User: Which surface does this nanobody cover on its target, a bacterial YchJ-like middle NTF2-like domain-containing protein?

Target: MTKEKLCPCGSKLKYDNCCQIFIDRIKLPKTPEQLMRSRYTAYSMANIDYIQETMCGDALQDFDALDARNWAQSVKWLKLEVVRSNMSTEYTGIVEFIAYYRYHNKKHRLHEVSQFELIDQRWYYTGQLNL

Starting nanobody: QLQLQESGPGLVKPSETLSLTCTVSGGSIRKENVFNGWIRQPPGKGLEWIGHIDHEEDTYYNPSLENRVTISVDTSKNQFSLKLSSVTAADTAVYYCARIEISFAHGGGKIVRGQGTLVTVSS

Model: It covers an aromatic patch spanning helices and strands, including target Y40, Y43, W71, W77 and F97, and a more polar stretch around the target's H104 loop. The binder's CDR3 sits on the aromatic patch, while CDR1 and CDR2 meet the polar stretch. Numbering is sequential along each chain, not an antibody scheme. All structures and effects here are computed predictions, with no experiment behind them.

User: What does A to S at position 105 of the binder do?

Model: Predicted affinity rises, and this mutant becomes the baseline. The CDR3 alanine only rests against target Y125. Serine keeps that contact and hydrogen bonds to target E112, S114 and Q128, adding backbone bonds to E112 and Y125. A hydroxyl seems to suit this polar spot, although binder E32 loses its salt bridge to target R109.

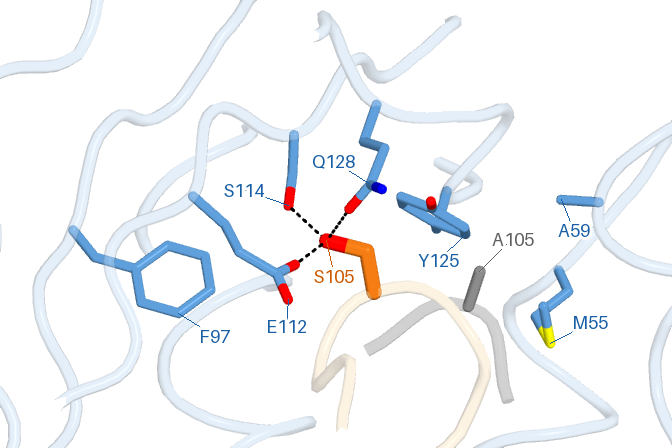
A to S at position 105, with the old side chain gray, the new one orange, and target residues including E112, S114, Y125 and Q128 blue. Each close-up shows one of several predicted models, with close polar atoms joined by dashes; the discussion ignores those that don't recur across predictions.

User: And I to M at position 102?

Model: Predicted binding is about the same, so isoleucine stays. In CDR3 it lies against target W71, W77 and Y101. Methionine retains only Y101, a loss with no evident cost.

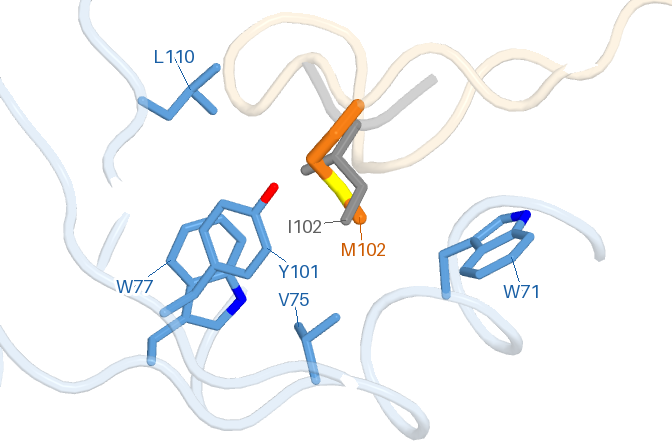
I to M at position 102, beside target W71, W77 and Y101.

User: What about Y to W at position 60?

Model: Predicted affinity hardly moves, and the baseline holds. Like the CDR2 tyrosine, tryptophan leans on target H104. It also bonds to that residue's backbone and reaches target K106, without apparent benefit.

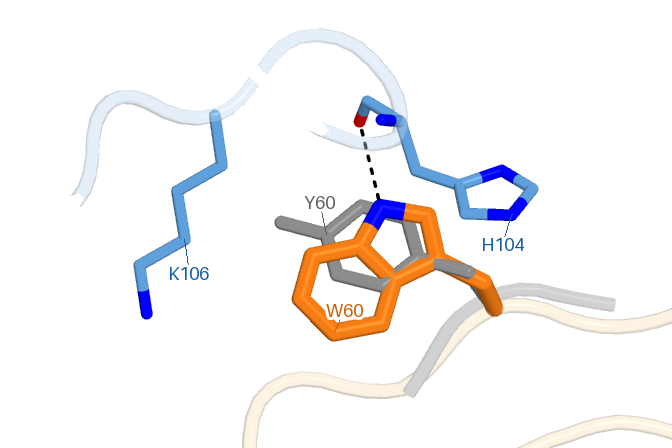
Y to W at position 60, near target H104 and K106.

User: How does I to N at position 111 fare?

Model: Predicted binding is essentially unchanged, and the replacement is dropped. Either residue at this CDR3 position merely grazes target D67, which may explain the indifference.

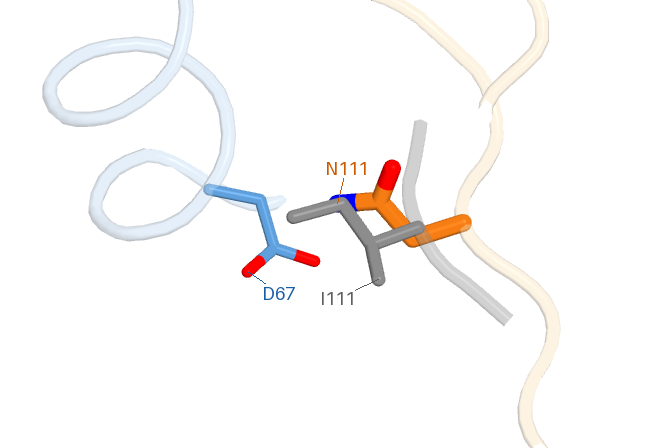
I to N at position 111, with target D67.

User: Suppose N to G at position 33 comes with I to E at position 111?

Model: Predicted binding is stronger, and both enter the baseline. In CDR1, asparagine hydrogen bonds to target Y101 and the R109 backbone and contacts target L110, whereas glycine only brushes Y101. Binder E111 just skims target W71.

Elsewhere, binder E32 regains its bridge to target R109, binder F35 reaches target Y101, and binder Y60 meets target H108, while CDR2's salt bridges to target K106 disappear. The loops may settle differently, but neither replacement can be credited alone.

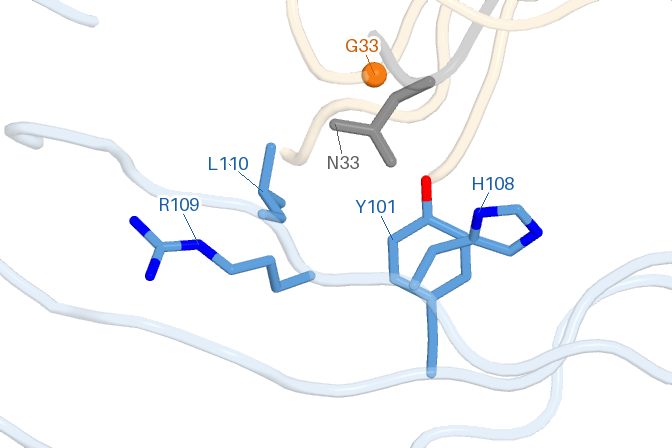
N to G at position 33, near target Y101, R109 and L110.

User: What happens with G to F at position 109?

Model: Predicted affinity falls sharply, so glycine stays. This CDR3 glycine makes a backbone hydrogen bond to target W71. Phenylalanine trades it for contact with target D67 and W71, and binder I100 loses target W71 and Y103. The added bulk may displace the loop.

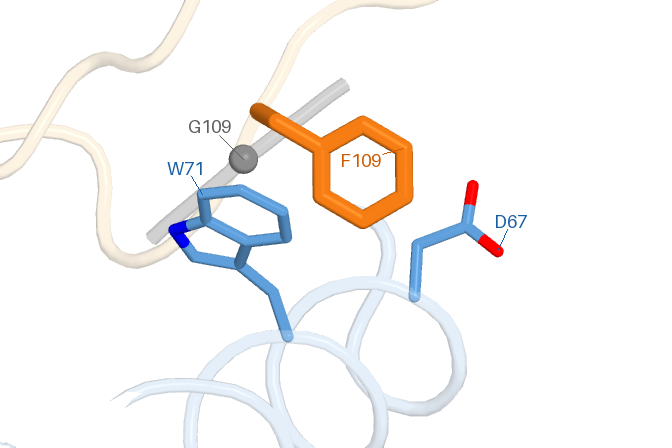
G to F at position 109, beside target D67 and W71.

User: And K to L at position 110?

Model: This mutant has weaker predicted binding and is set aside. The CDR3 lysine scarcely reaches target W71, and leucine has no lasting contact. Binder I100 also loses target Y103, so the effect may be indirect.

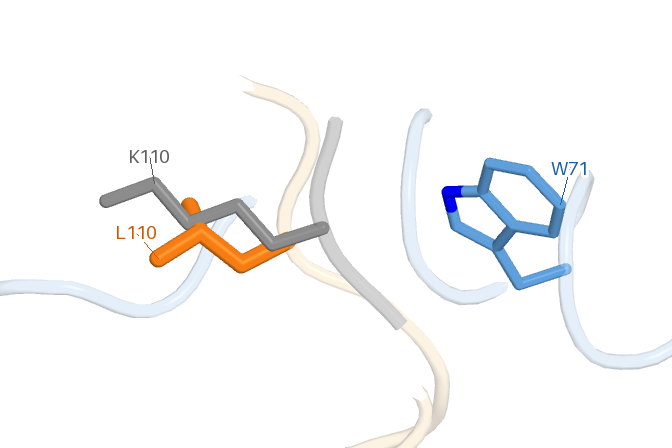
K to L at position 110, with target W71.

User: What does F to L at position 35 do?

Model: Predicted binding is much weaker, and the baseline stands. The CDR1 phenylalanine nestles among target Y101, Y103 and H108. Leucine misses Y101, and binder E32 loses its bridge to target R109. The smaller side chain may fill this aromatic site less well.

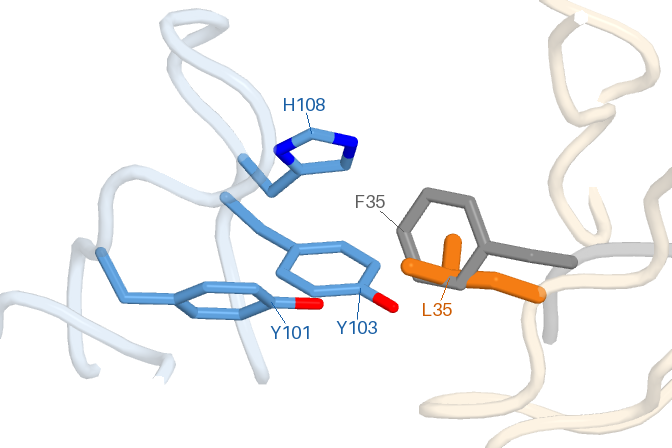
F to L at position 35, among target Y101, Y103 and H108.

User: How about I to Y at position 102 with G to I at position 109?

Model: Predicted affinity falls steeply, and neither is kept. Tyrosine holds target W71 but exchanges target W77 and Y101 for L110. The new isoleucine touches target D67 and W71 without glycine's backbone bond. This mutant alone cannot apportion the loss.

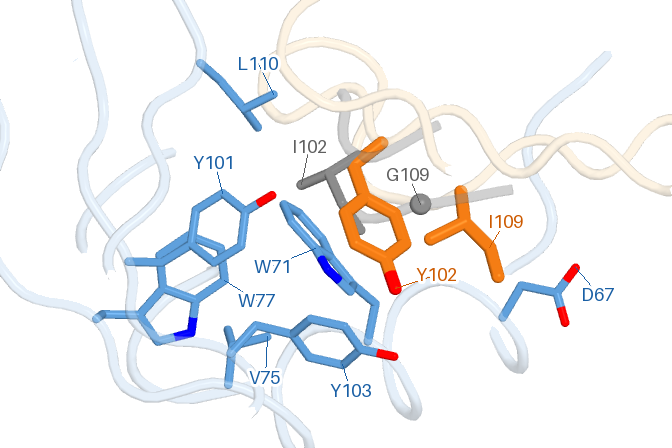
I to Y at position 102 and G to I at position 109, near target D67, W71, W77, Y101 and L110.

User: And F to L at position 35 with F to I at position 104?

Model: Predicted affinity is roughly level, leaving the baseline in place. Binder F104 in CDR3 sits among target Y40, Y43, W77, F97 and L110, with backbone bonds to target Y43 and E112. Isoleucine keeps all these partners except Y43, and binder L35 again misses target Y101. Since leucine alone is so costly, isoleucine appears to compensate, though the contacts do not show how.

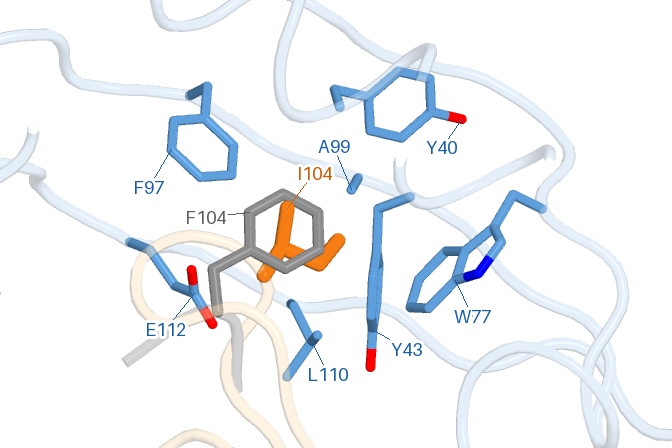
F to I at position 104, among target Y40, Y43, W77, F97 and L110.

User: What follows from D to K at position 58 with G to A at position 107?

Model: Predicted binding is far weaker, so both are discarded. Neither residue at CDR2 position 58 holds a stable target contact. In CDR3, glycine lightly touches target Y43, F63 and A68. Alanine gains a backbone bond to Y43, while binder F104 loses its own bond there and its contact with target L110. A loop shift is plausible, but the charge reversal could also matter.

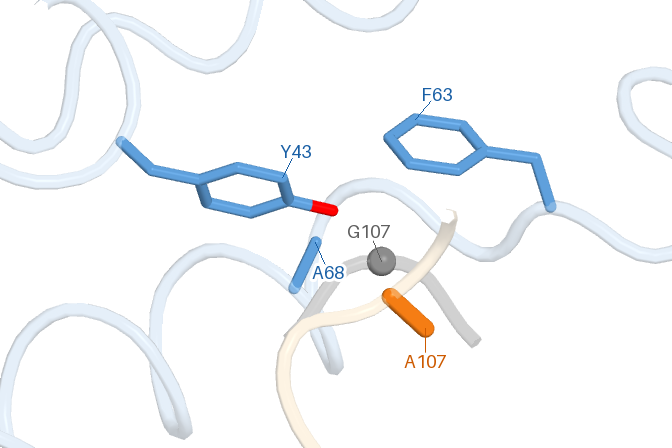
G to A at position 107, near target Y43, F63 and A68.

User: What about F to Y at position 35?

Model: There is a large fall in predicted affinity, and phenylalanine remains. Tyrosine hydrogen bonds to target Y101 and H108 but loses the ring's packing against Y101. The new bonds seem a poor substitute for that fit.

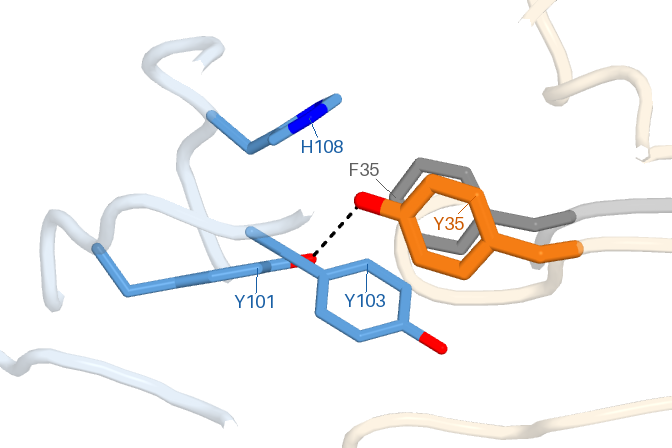
F to Y at position 35, beside target Y101, Y103 and H108.

User: And F to M at position 35?

Model: Predicted binding is again much weaker, with no change of baseline. Methionine keeps target Y103 and H108 but loses Y101, as leucine does, suggesting that hydrophobicity alone is not enough.

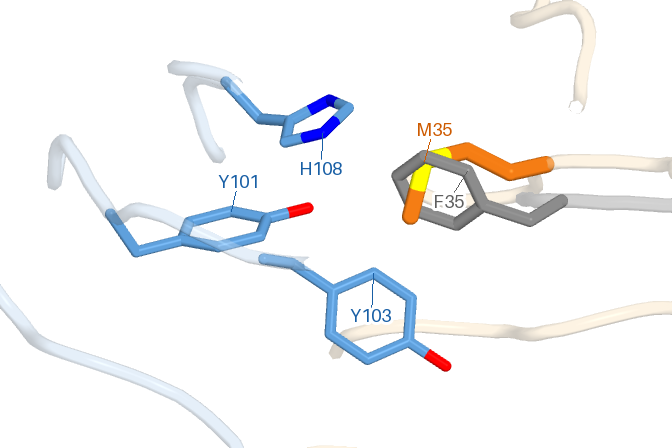
F to M at position 35, with target Y101, Y103 and H108.

User: How does G to I at position 109 do by itself?

Model: Predicted affinity falls heavily, and the mutant is dropped. Contact with target D67 and W71 again replaces the backbone bond to W71. This replacement could therefore account for the earlier loss when paired with binder Y102.

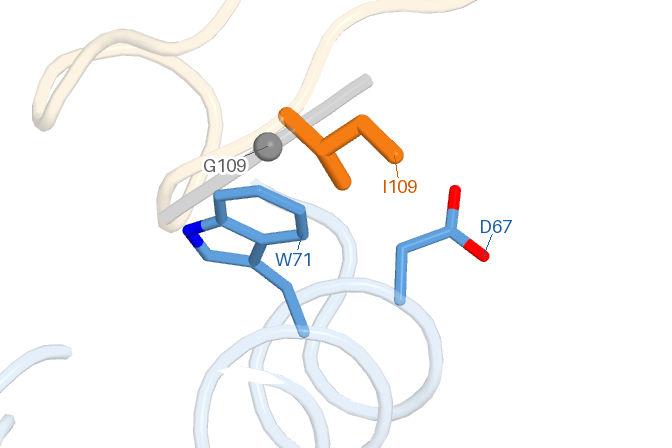
G to I at position 109, near target D67 and W71.

User: And G to L at position 109?

Model: Glycine is retained, as predicted binding is far weaker. Leucine lies against target W71 but also forfeits the backbone bond, and binder H52 loses target Y103 and H104. Bulk here apparently disturbs the wider interface.

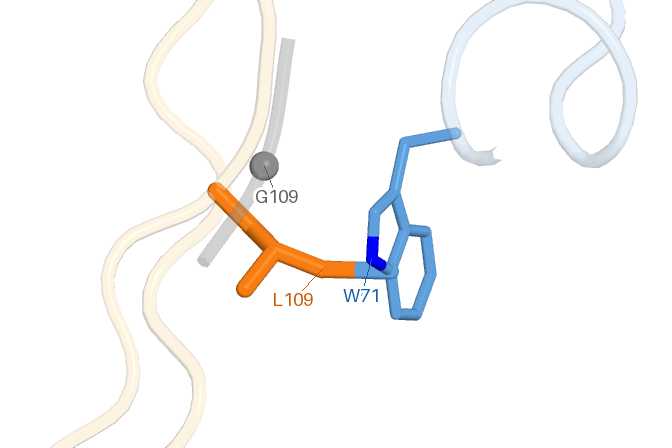
G to L at position 109, beside target W71.

User: What does Y to D at position 60 do?

Model: Predicted affinity rises, giving a new baseline. Tyrosine at this stage rests on target K106 and H108. Aspartate contacts target N105 and K106, hydrogen bonding to both the side chain and backbone of N105, and binder T59 gains a backbone bond to K106. A short polar group may let CDR2 approach this loop more closely.

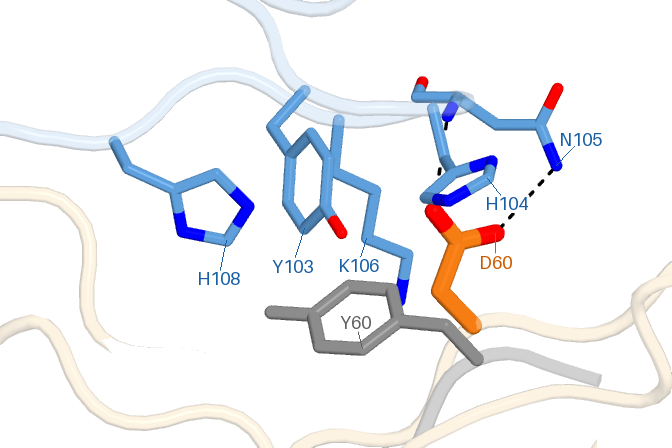
Y to D at position 60, near target N105, K106 and H108.

User: And S to T at position 103 with S to I at position 105?

Model: Predicted binding is weaker, so both CDR3 serines stay. Binder S103 hydrogen bonds to target E112, which threonine only grazes. Isoleucine contacts target Y125 and Q128 but lacks serine's bond to Q128. Either lost bond could contribute.

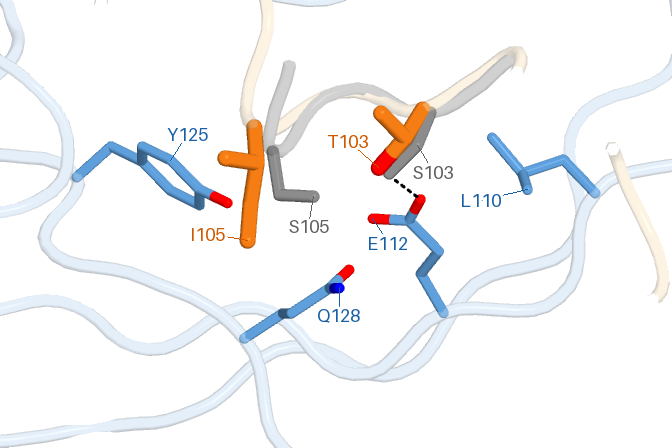
S to T at position 103 and S to I at position 105, near target E112, Y125 and Q128.

User: Which design is best overall?

Model: The best combines N to G at position 33, Y to D at position 60, A to S at position 105 and I to E at position 111. Its predicted binding is far stronger than the starting nanobody's, and its interface is modelled with confidence.

Final nanobody: QLQLQESGPGLVKPSETLSLTCTVSGGSIRKEGVFNGWIRQPPGKGLEWIGHIDHEEDTDYNPSLENRVTISVDTSKNQFSLKLSSVTAADTAVYYCARIEISFSHGGGKEVRGQGTLVTVSS

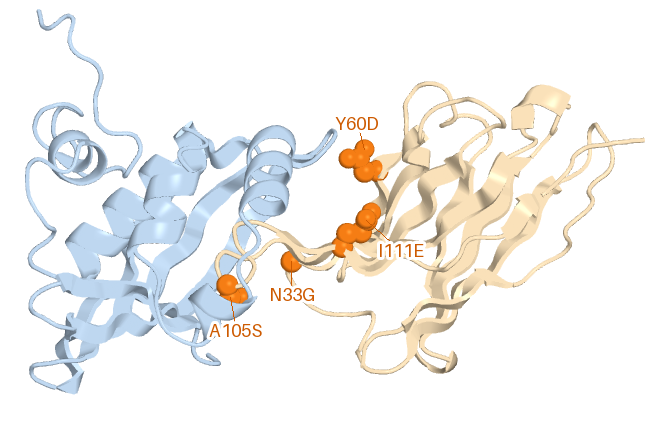
The final complex, with the target pale blue, the binder pale orange and side chains that differ from the start as orange spheres.

User: What does this target want from a binder?

Model: The predictions favor hydrophobic side chains at binder positions 100, 102 and 104 against the target's aromatic residues, and phenylalanine at binder position 35 among target Y101, Y103 and H108. Around that core they favor small hydrogen-bonding residues: binder S103 and S105 facing target E112 and Q128, and binder D60 facing target N105. Binder G33 and E111 are supported only as a pair, and salt bridges to target K106 appear dispensable.

In the binder, the predictions argue against bulk at position 109, where glycine's backbone bonds to target W71, against leucine at 110, and against leucine, methionine or tyrosine as a lone replacement at 35. They also disfavor pairing binder K58 with A107, or T103 with I105.